# Mutations in a minibinder against a DUF177 domain-containing protein

The target was a DUF177 domain-containing protein from the Bacteroidota/Chlorobiota group, possibly a single domain of the full protein. Its site consisted of a β-strand edge and the loops and short helix nearby, close to the N-terminus.

Target sequence: MAGNGKLSFMIQDLPDGKASKDVSLGLGELDLGENSLLEARVEFNFHKTQWFVDVSFSVNAVVKRQCQRSLKWFETSVESSYHVTYSSEFTHEEIDYSGGKKPFPNPDDPVTLDAEVRDSIVLELPIRPLHPDFIDENGQIKPFSTQTFGDTELETSVDPRWQALKHLK

Starting 66-residue minibinder: NLELYPTELTFRAWTENDIEVEDTLFHEPTEEDIENARRDPEYYARLMRELYRDLFAKVREKRAAQ

Nothing here was measured: the structures and all effects on binding were computed predictions.

In the starting complex, the binder's first strand paired with the target strand running from Lys18 to Ser24. The binder's second helix lay along the preceding stretch of the target, from Asn4 to Asp16. Each trial was compared with the parent, meaning the best design up to that point.

## Trial 1: tyrosine 52 to glutamine

Mutating binder tyrosine 52 to glutamine made predicted affinity much lower. From the second helix, the tyrosine had packed against target Lys6 and Lys21 and hydrogen-bonded to the Lys6 backbone. The variant could not be placed reliably, so the ring's packing may have been needed in this parent.

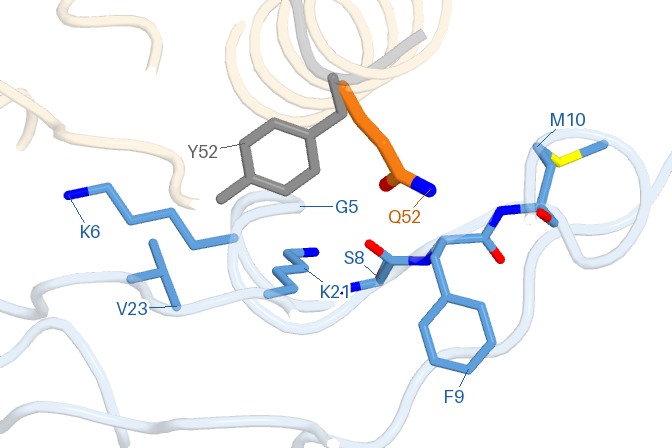
Tyrosine 52 to glutamine is overlaid on the parent's pose near target Lys6 and Lys21, with the old side chain gray, the new one orange and target residues blue. Throughout, dashed lines are the polar contacts of just the one model drawn; the text follows the consensus of the predictions, so the two can differ.

## Trial 2: leucine 9 to phenylalanine

The mutation of leucine 9 to phenylalanine, in the binder's first strand, was predicted to be strongly deleterious. Leucine had rested against target Lys21 and Val23, and with phenylalanine no convincing complex formed. The larger, rigid ring probably did not fit beside the paired strands.

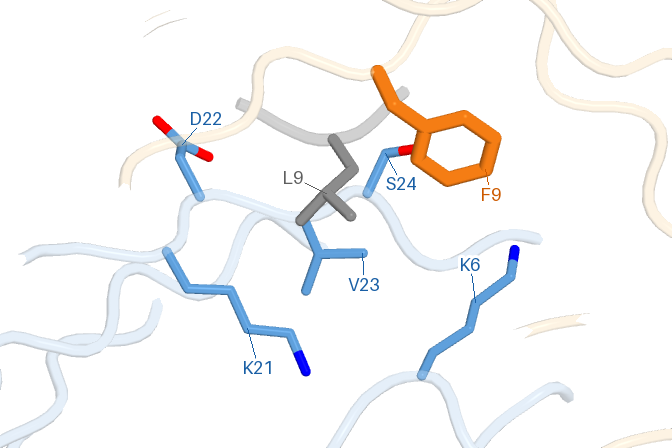
Leucine 9 to phenylalanine is shown on the parent's pose with target Lys21 and Val23.

## Trial 3: glutamate 8 to glycine

Changing binder glutamate 8 to glycine was predicted to be very harmful. This strand residue had made backbone hydrogen bonds with target Ser24 and a salt bridge with target Arg41. The variant's placement was uncertain. Glycine can still pair through its backbone, but its flexibility may have loosened the strand.

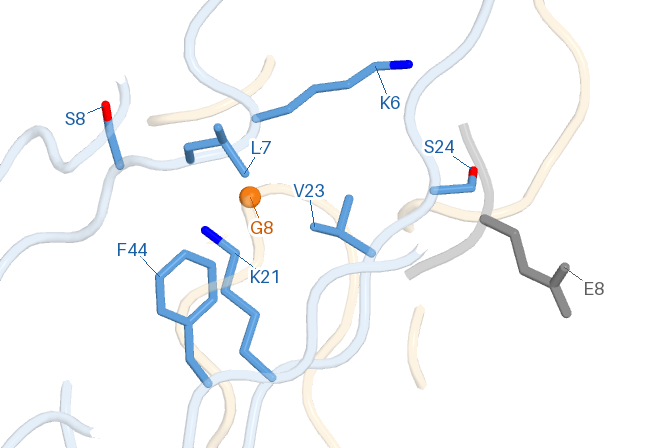
Glutamate 8 to glycine is overlaid on the parent's pose beside target Val23 and Ser24.

## Trial 4: arginine 49 to tryptophan

With arginine 49 mutated to tryptophan, the binder was predicted to bind far worse. The arginine, on the second helix, had only grazed target Pro110, and the variant had no dependable binding mode. So slight a contact did not explain the loss, though a bulky ring may have been hard to accommodate.

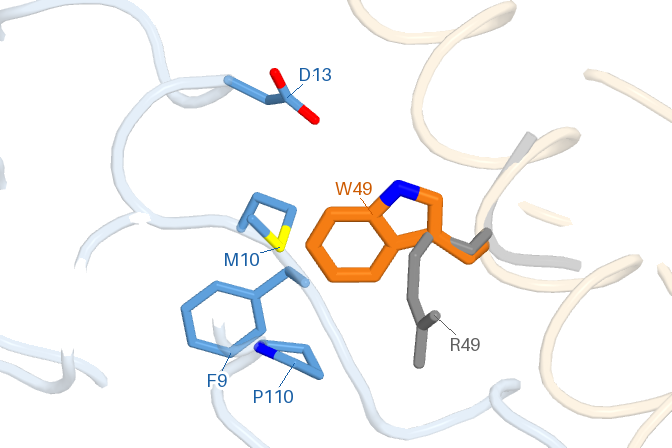
Arginine 49 to tryptophan appears on the parent's pose near target Met10 and Pro110.

## Trial 5: leucine 9 to valine

Mutating binder leucine 9 to valine made predicted affinity much higher. Valine kept the packing against target Lys21 and Val23. Elsewhere, binder Phe56 gained contact with target Phe9 and Lys21, while binder Glu8 lost its salt bridge to target Arg41.

Valine is β-branched and favors strands, and its shorter side chain may have let the helix settle against the target. That reading also fitted the result with the bulkier phenylalanine. This variant became the parent.

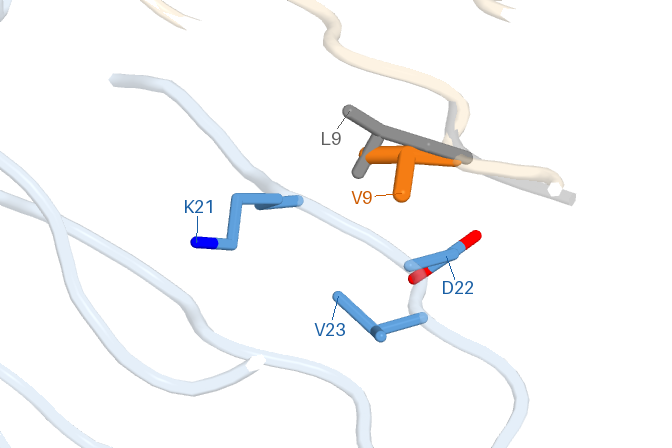
Leucine 9 to valine is shown with target Lys21, Asp22 and Val23.

## Trial 6: alanine 13 to glutamine

Changing binder alanine 13 to glutamine sharply decreased predicted affinity. The alanine, in the first strand, had lightly brushed target Pro15, Lys18 and Ala19. The variant gave no trustworthy complex, perhaps because there was little room for a longer side chain where the target's loop entered its strand.

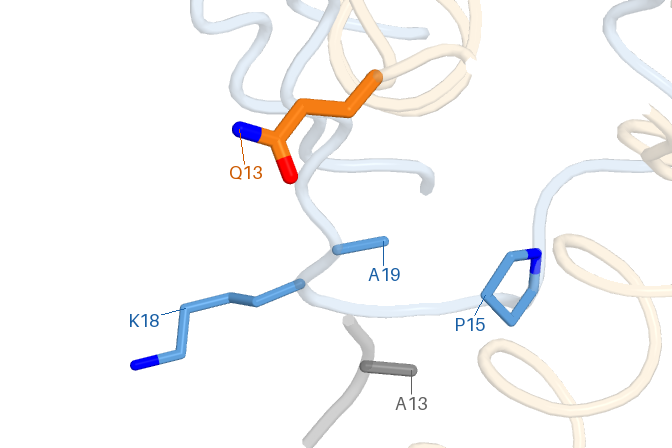
Alanine 13 to glutamine is laid over the parent's pose beside target Pro15, Lys18 and Ala19.

## Trial 7: threonine 10 to glutamine

The binder mutation threonine 10 to glutamine was predicted to be highly deleterious. Threonine had paired backbone to backbone with target Asp22, and the variant could not be positioned with confidence. Since that bond needed no particular side chain, the likelier cost was the loss of threonine's preference for a strand conformation.

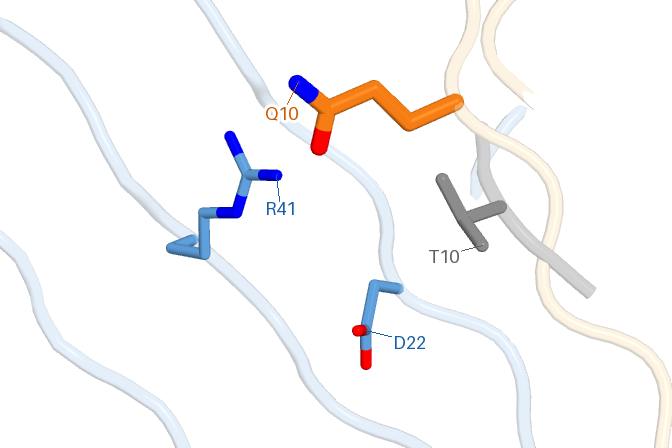
Threonine 10 to glutamine is shown on the parent's pose with target Asp22 and Arg41.

## Trial 8: glutamate 8 to serine

Mutating binder glutamate 8 to serine was predicted to be neutral. In this parent, glutamate made only glancing contact with target Asp22, Val23 and Ser24, and serine did likewise. Binder Arg12 lost a salt bridge to target Asp22 at no evident cost. Set beside the glycine result, this suggested that backbone stability mattered more here than charge, although the parents differed. Glutamate was retained.

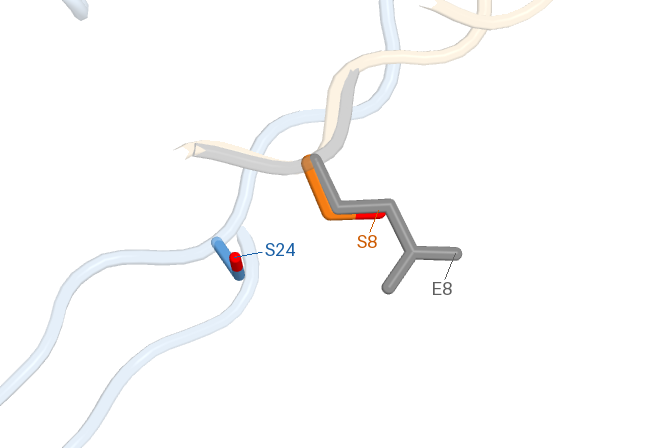
Glutamate 8 to serine is shown next to target Ser24.

## Trial 9: threonine 7 to serine

With binder threonine 7 changed to serine, predicted affinity was far lower. Threonine had packed against target Lys6 near the start of the binder's strand, and the variant found no reliable placement. Serine keeps the hydroxyl but lacks the methyl group, which probably contributed both packing and strand preference.

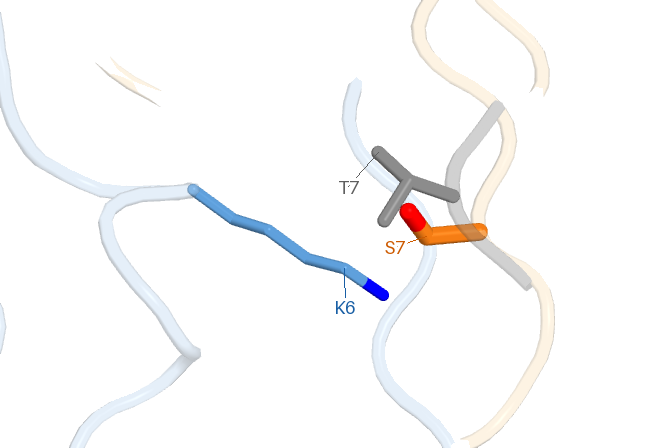
Threonine 7 to serine is shown beside target Lys6.

## Trial 10: arginine 49 to tyrosine

Changing binder arginine 49 to tyrosine was predicted to be very harmful. In this parent, arginine lay against target Met10 and Pro110, whereas tyrosine held no consistent contact. The binder shifted: its Tyr52 came away from target Lys21, and its Phe56 from target Phe9 and Leu14. As with tryptophan, an aromatic ring seemed a poor substitute for a flexible, positively charged chain.

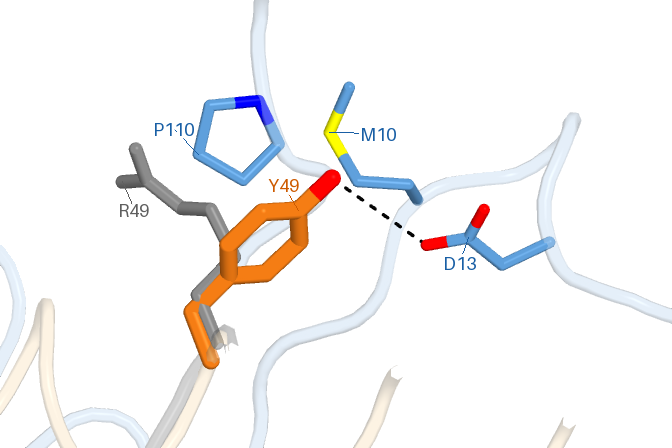
Arginine 49 to tyrosine appears with target Met10, Asp13 and Pro110.

## Trial 11: tyrosine 5 to serine

After the mutation of tyrosine 5 to serine, the binder was predicted to bind much worse. From the loop before the first strand, the ring had leaned on target Leu27 and Glu29. The variant's position was unresolved, and serine was presumably too short to cover that surface.

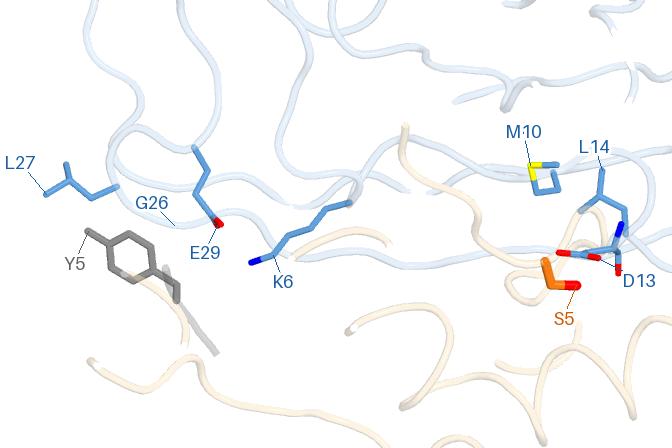
Tyrosine 5 to serine is overlaid on the parent's pose near target Leu27 and Glu29.

## Trial 12: arginine 49 to lysine

Mutating binder arginine 49 to lysine was predicted to be harmless, with no clear gain. Lysine kept the contact with target Met10 and traded packing on target Pro110 for a hydrogen bond to the backbone of target Asp108. Either long, basic side chain appeared to serve where the aromatics had not. The parent kept arginine.

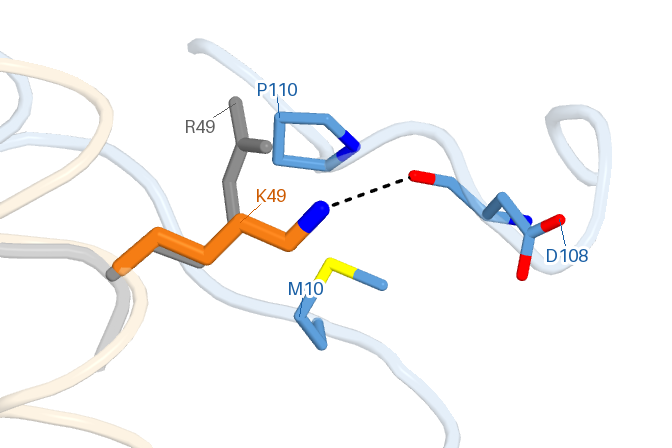
Arginine 49 to lysine is shown with target Met10, Asp108 and Pro110.

## Trial 13: tyrosine 52 to glutamine

The binder mutation tyrosine 52 to glutamine, now made alongside Val9, was predicted to be beneficial. Tyrosine's packing on target Lys6 and Lys21 and its bond to the Lys6 backbone gave way to hydrogen bonds with target Lys21 and the backbone of target Gly5. Along the helix, binder Ala45, Arg53 and Arg60 gained packing on target Asn4, Met10 and Asp13, respectively, while binder Arg49 let go of Met10. This variant became the parent.

The same mutation had been strongly unfavorable in trial 1, and those two parents differed only at position 9. Binder positions 9 and 52 both contacted target Lys21, so valine may have allowed a fit in which the shorter glutamine could reach its partners.

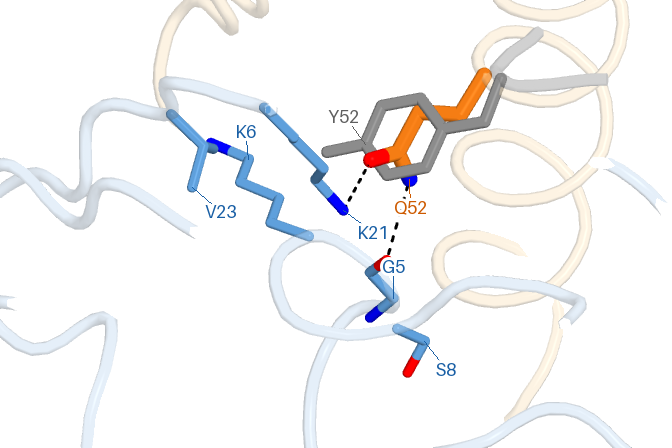
Tyrosine 52 to glutamine is shown among target Gly5, Lys6 and Lys21.

## Trial 14: valine 9 to glutamate

Changing binder valine 9 to glutamate greatly decreased predicted affinity. Valine had sat against target Lys21 and Val23, and no credible complex emerged with glutamate. Despite the nearby lysine, this spot probably offered mainly hydrocarbon surface, where shielding a carboxylate from water would be costly.

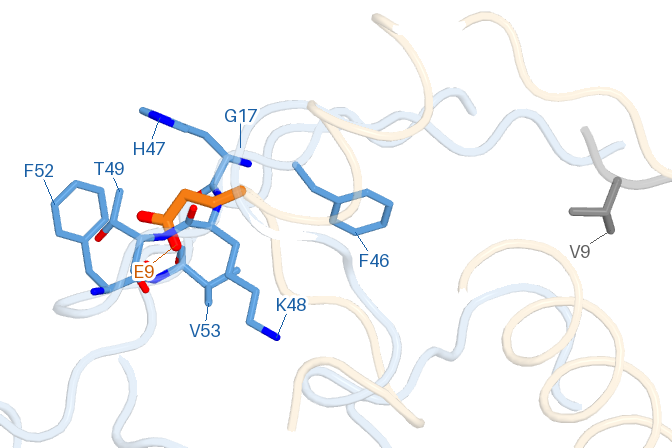
Valine 9 to glutamate is laid over the parent's pose, with target Phe46, His47 and Lys48 among the residues drawn.

## Trial 15: alanine 45 to arginine

Mutating binder alanine 45 to arginine left predicted affinity about the same. From the second helix, arginine kept alanine's contact with target Asn4, reached target Ala2 and hydrogen-bonded to the backbone of target Gly3. Extra contacts with a probably mobile terminus may have been worth little. Alanine stayed in the parent.

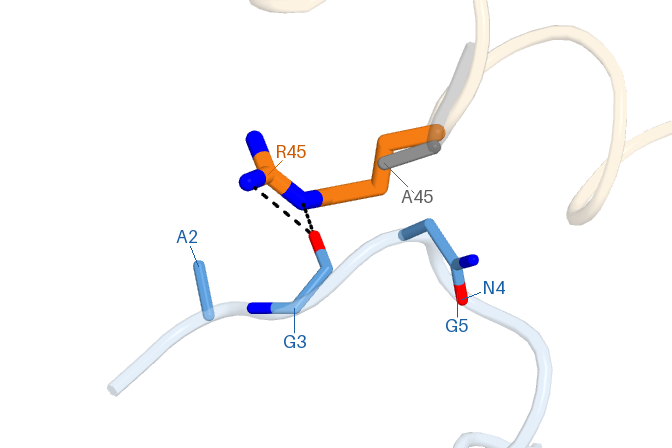
Alanine 45 to arginine appears beside target Ala2, Gly3 and Asn4.

## Trial 16: alanine 13 to glycine

The change of binder alanine 13 to glycine was predicted to be strongly deleterious. Alanine had only skimmed target Pro15, Lys18 and Ala19, yet the variant had no well-defined binding mode. Taken with the glutamine result, this suggested a need for a residue that was small without making the strand too flexible.

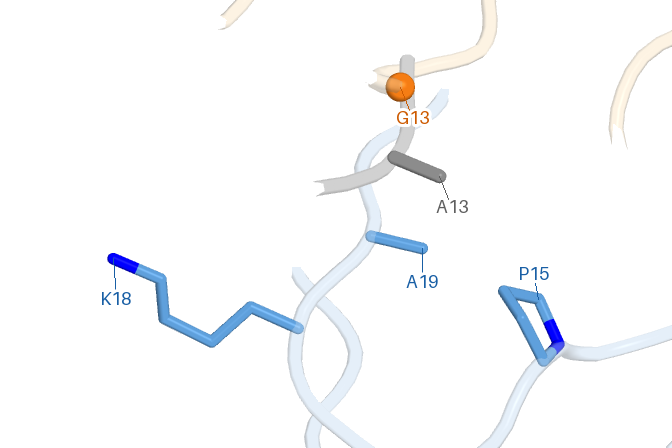
Alanine 13 to glycine is shown on the parent's pose with target Pro15, Lys18 and Ala19.

## Trial 17: arginine 60 to lysine

Mutating binder arginine 60 to lysine, late in the second helix, was predicted to be neutral. Lysine preserved the hydrogen bond to the backbone of target Asp13 and packed against target Pro15 instead of Asp13. Binder Arg53 and Arg63 lost packing on target Met10 and Pro15, respectively. Either long hydrogen-bond donor seemed adequate, and arginine was kept.

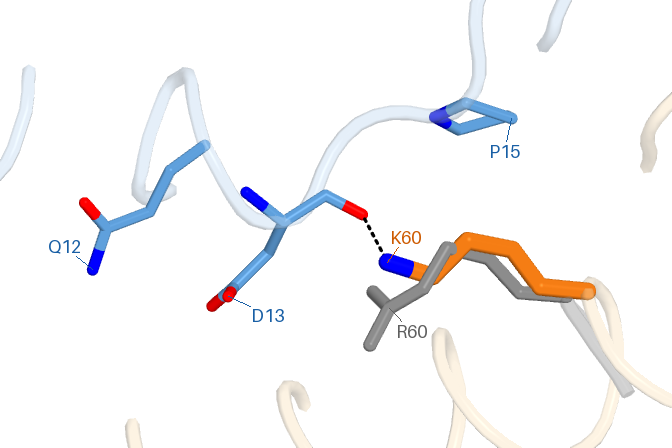
Arginine 60 to lysine is shown with target Gln12, Asp13 and Pro15.

## Leucine 9 to valine with tyrosine 52 to glutamine

The best design was that of trial 13, carrying leucine 9 to valine and tyrosine 52 to glutamine. Its predicted affinity was much higher than that of the starting design, and its interface was modelled with confidence.

Final sequence: NLELYPTEVTFRAWTENDIEVEDTLFHEPTEEDIENARRDPEYYARLMRELQRDLFAKVREKRAAQ

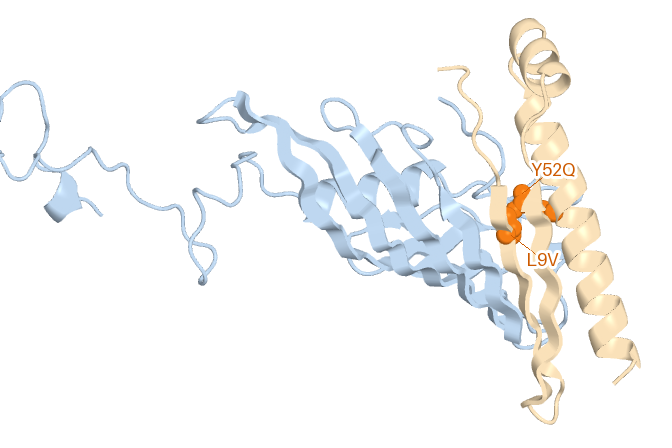
The whole final complex is shown with the target pale blue, the binder pale orange and the mutated side chains, Val9 and Gln52, as orange spheres.

## What this target wanted from a binder

The predictions favored a stable binder strand whose residues 8, 10, 12 and 14 paired with the backbone of target Ser24, Asp22, Ser20 and Lys18. Among the side chains compared, compact β-branched ones did best at binder positions 7, 9 and 10, and alanine at 13, while position 8 accepted glutamate or serine. Aromatic rings supplied packing: binder Tyr5 on target Leu27 and Glu29, binder Phe11 around target Leu14, Pro15 and Phe46, and binder Trp14 over target Lys18 to Ser20. The last two were never mutated, so their importance was inferred from contacts alone.

On the binder's helix, the predictions favored glutamine at 52, provided valine occupied 9, and arginine or lysine at 49 and 60. Binder Met48, Arg53, Phe56 and Arg63, also untested, completed that face along target Asn4 to Asp16. Reaching further toward the target's N-terminus from position 45 brought no predicted gain.

The predictions argued against glycine at binder positions 8 and 13, glutamine at 10 and 13, serine at 5 and 7, bulk or negative charge at 9, and aromatic rings at 49. They also showed that a mutation's value could depend on its parent, since one nearby change reversed the outcome at position 52.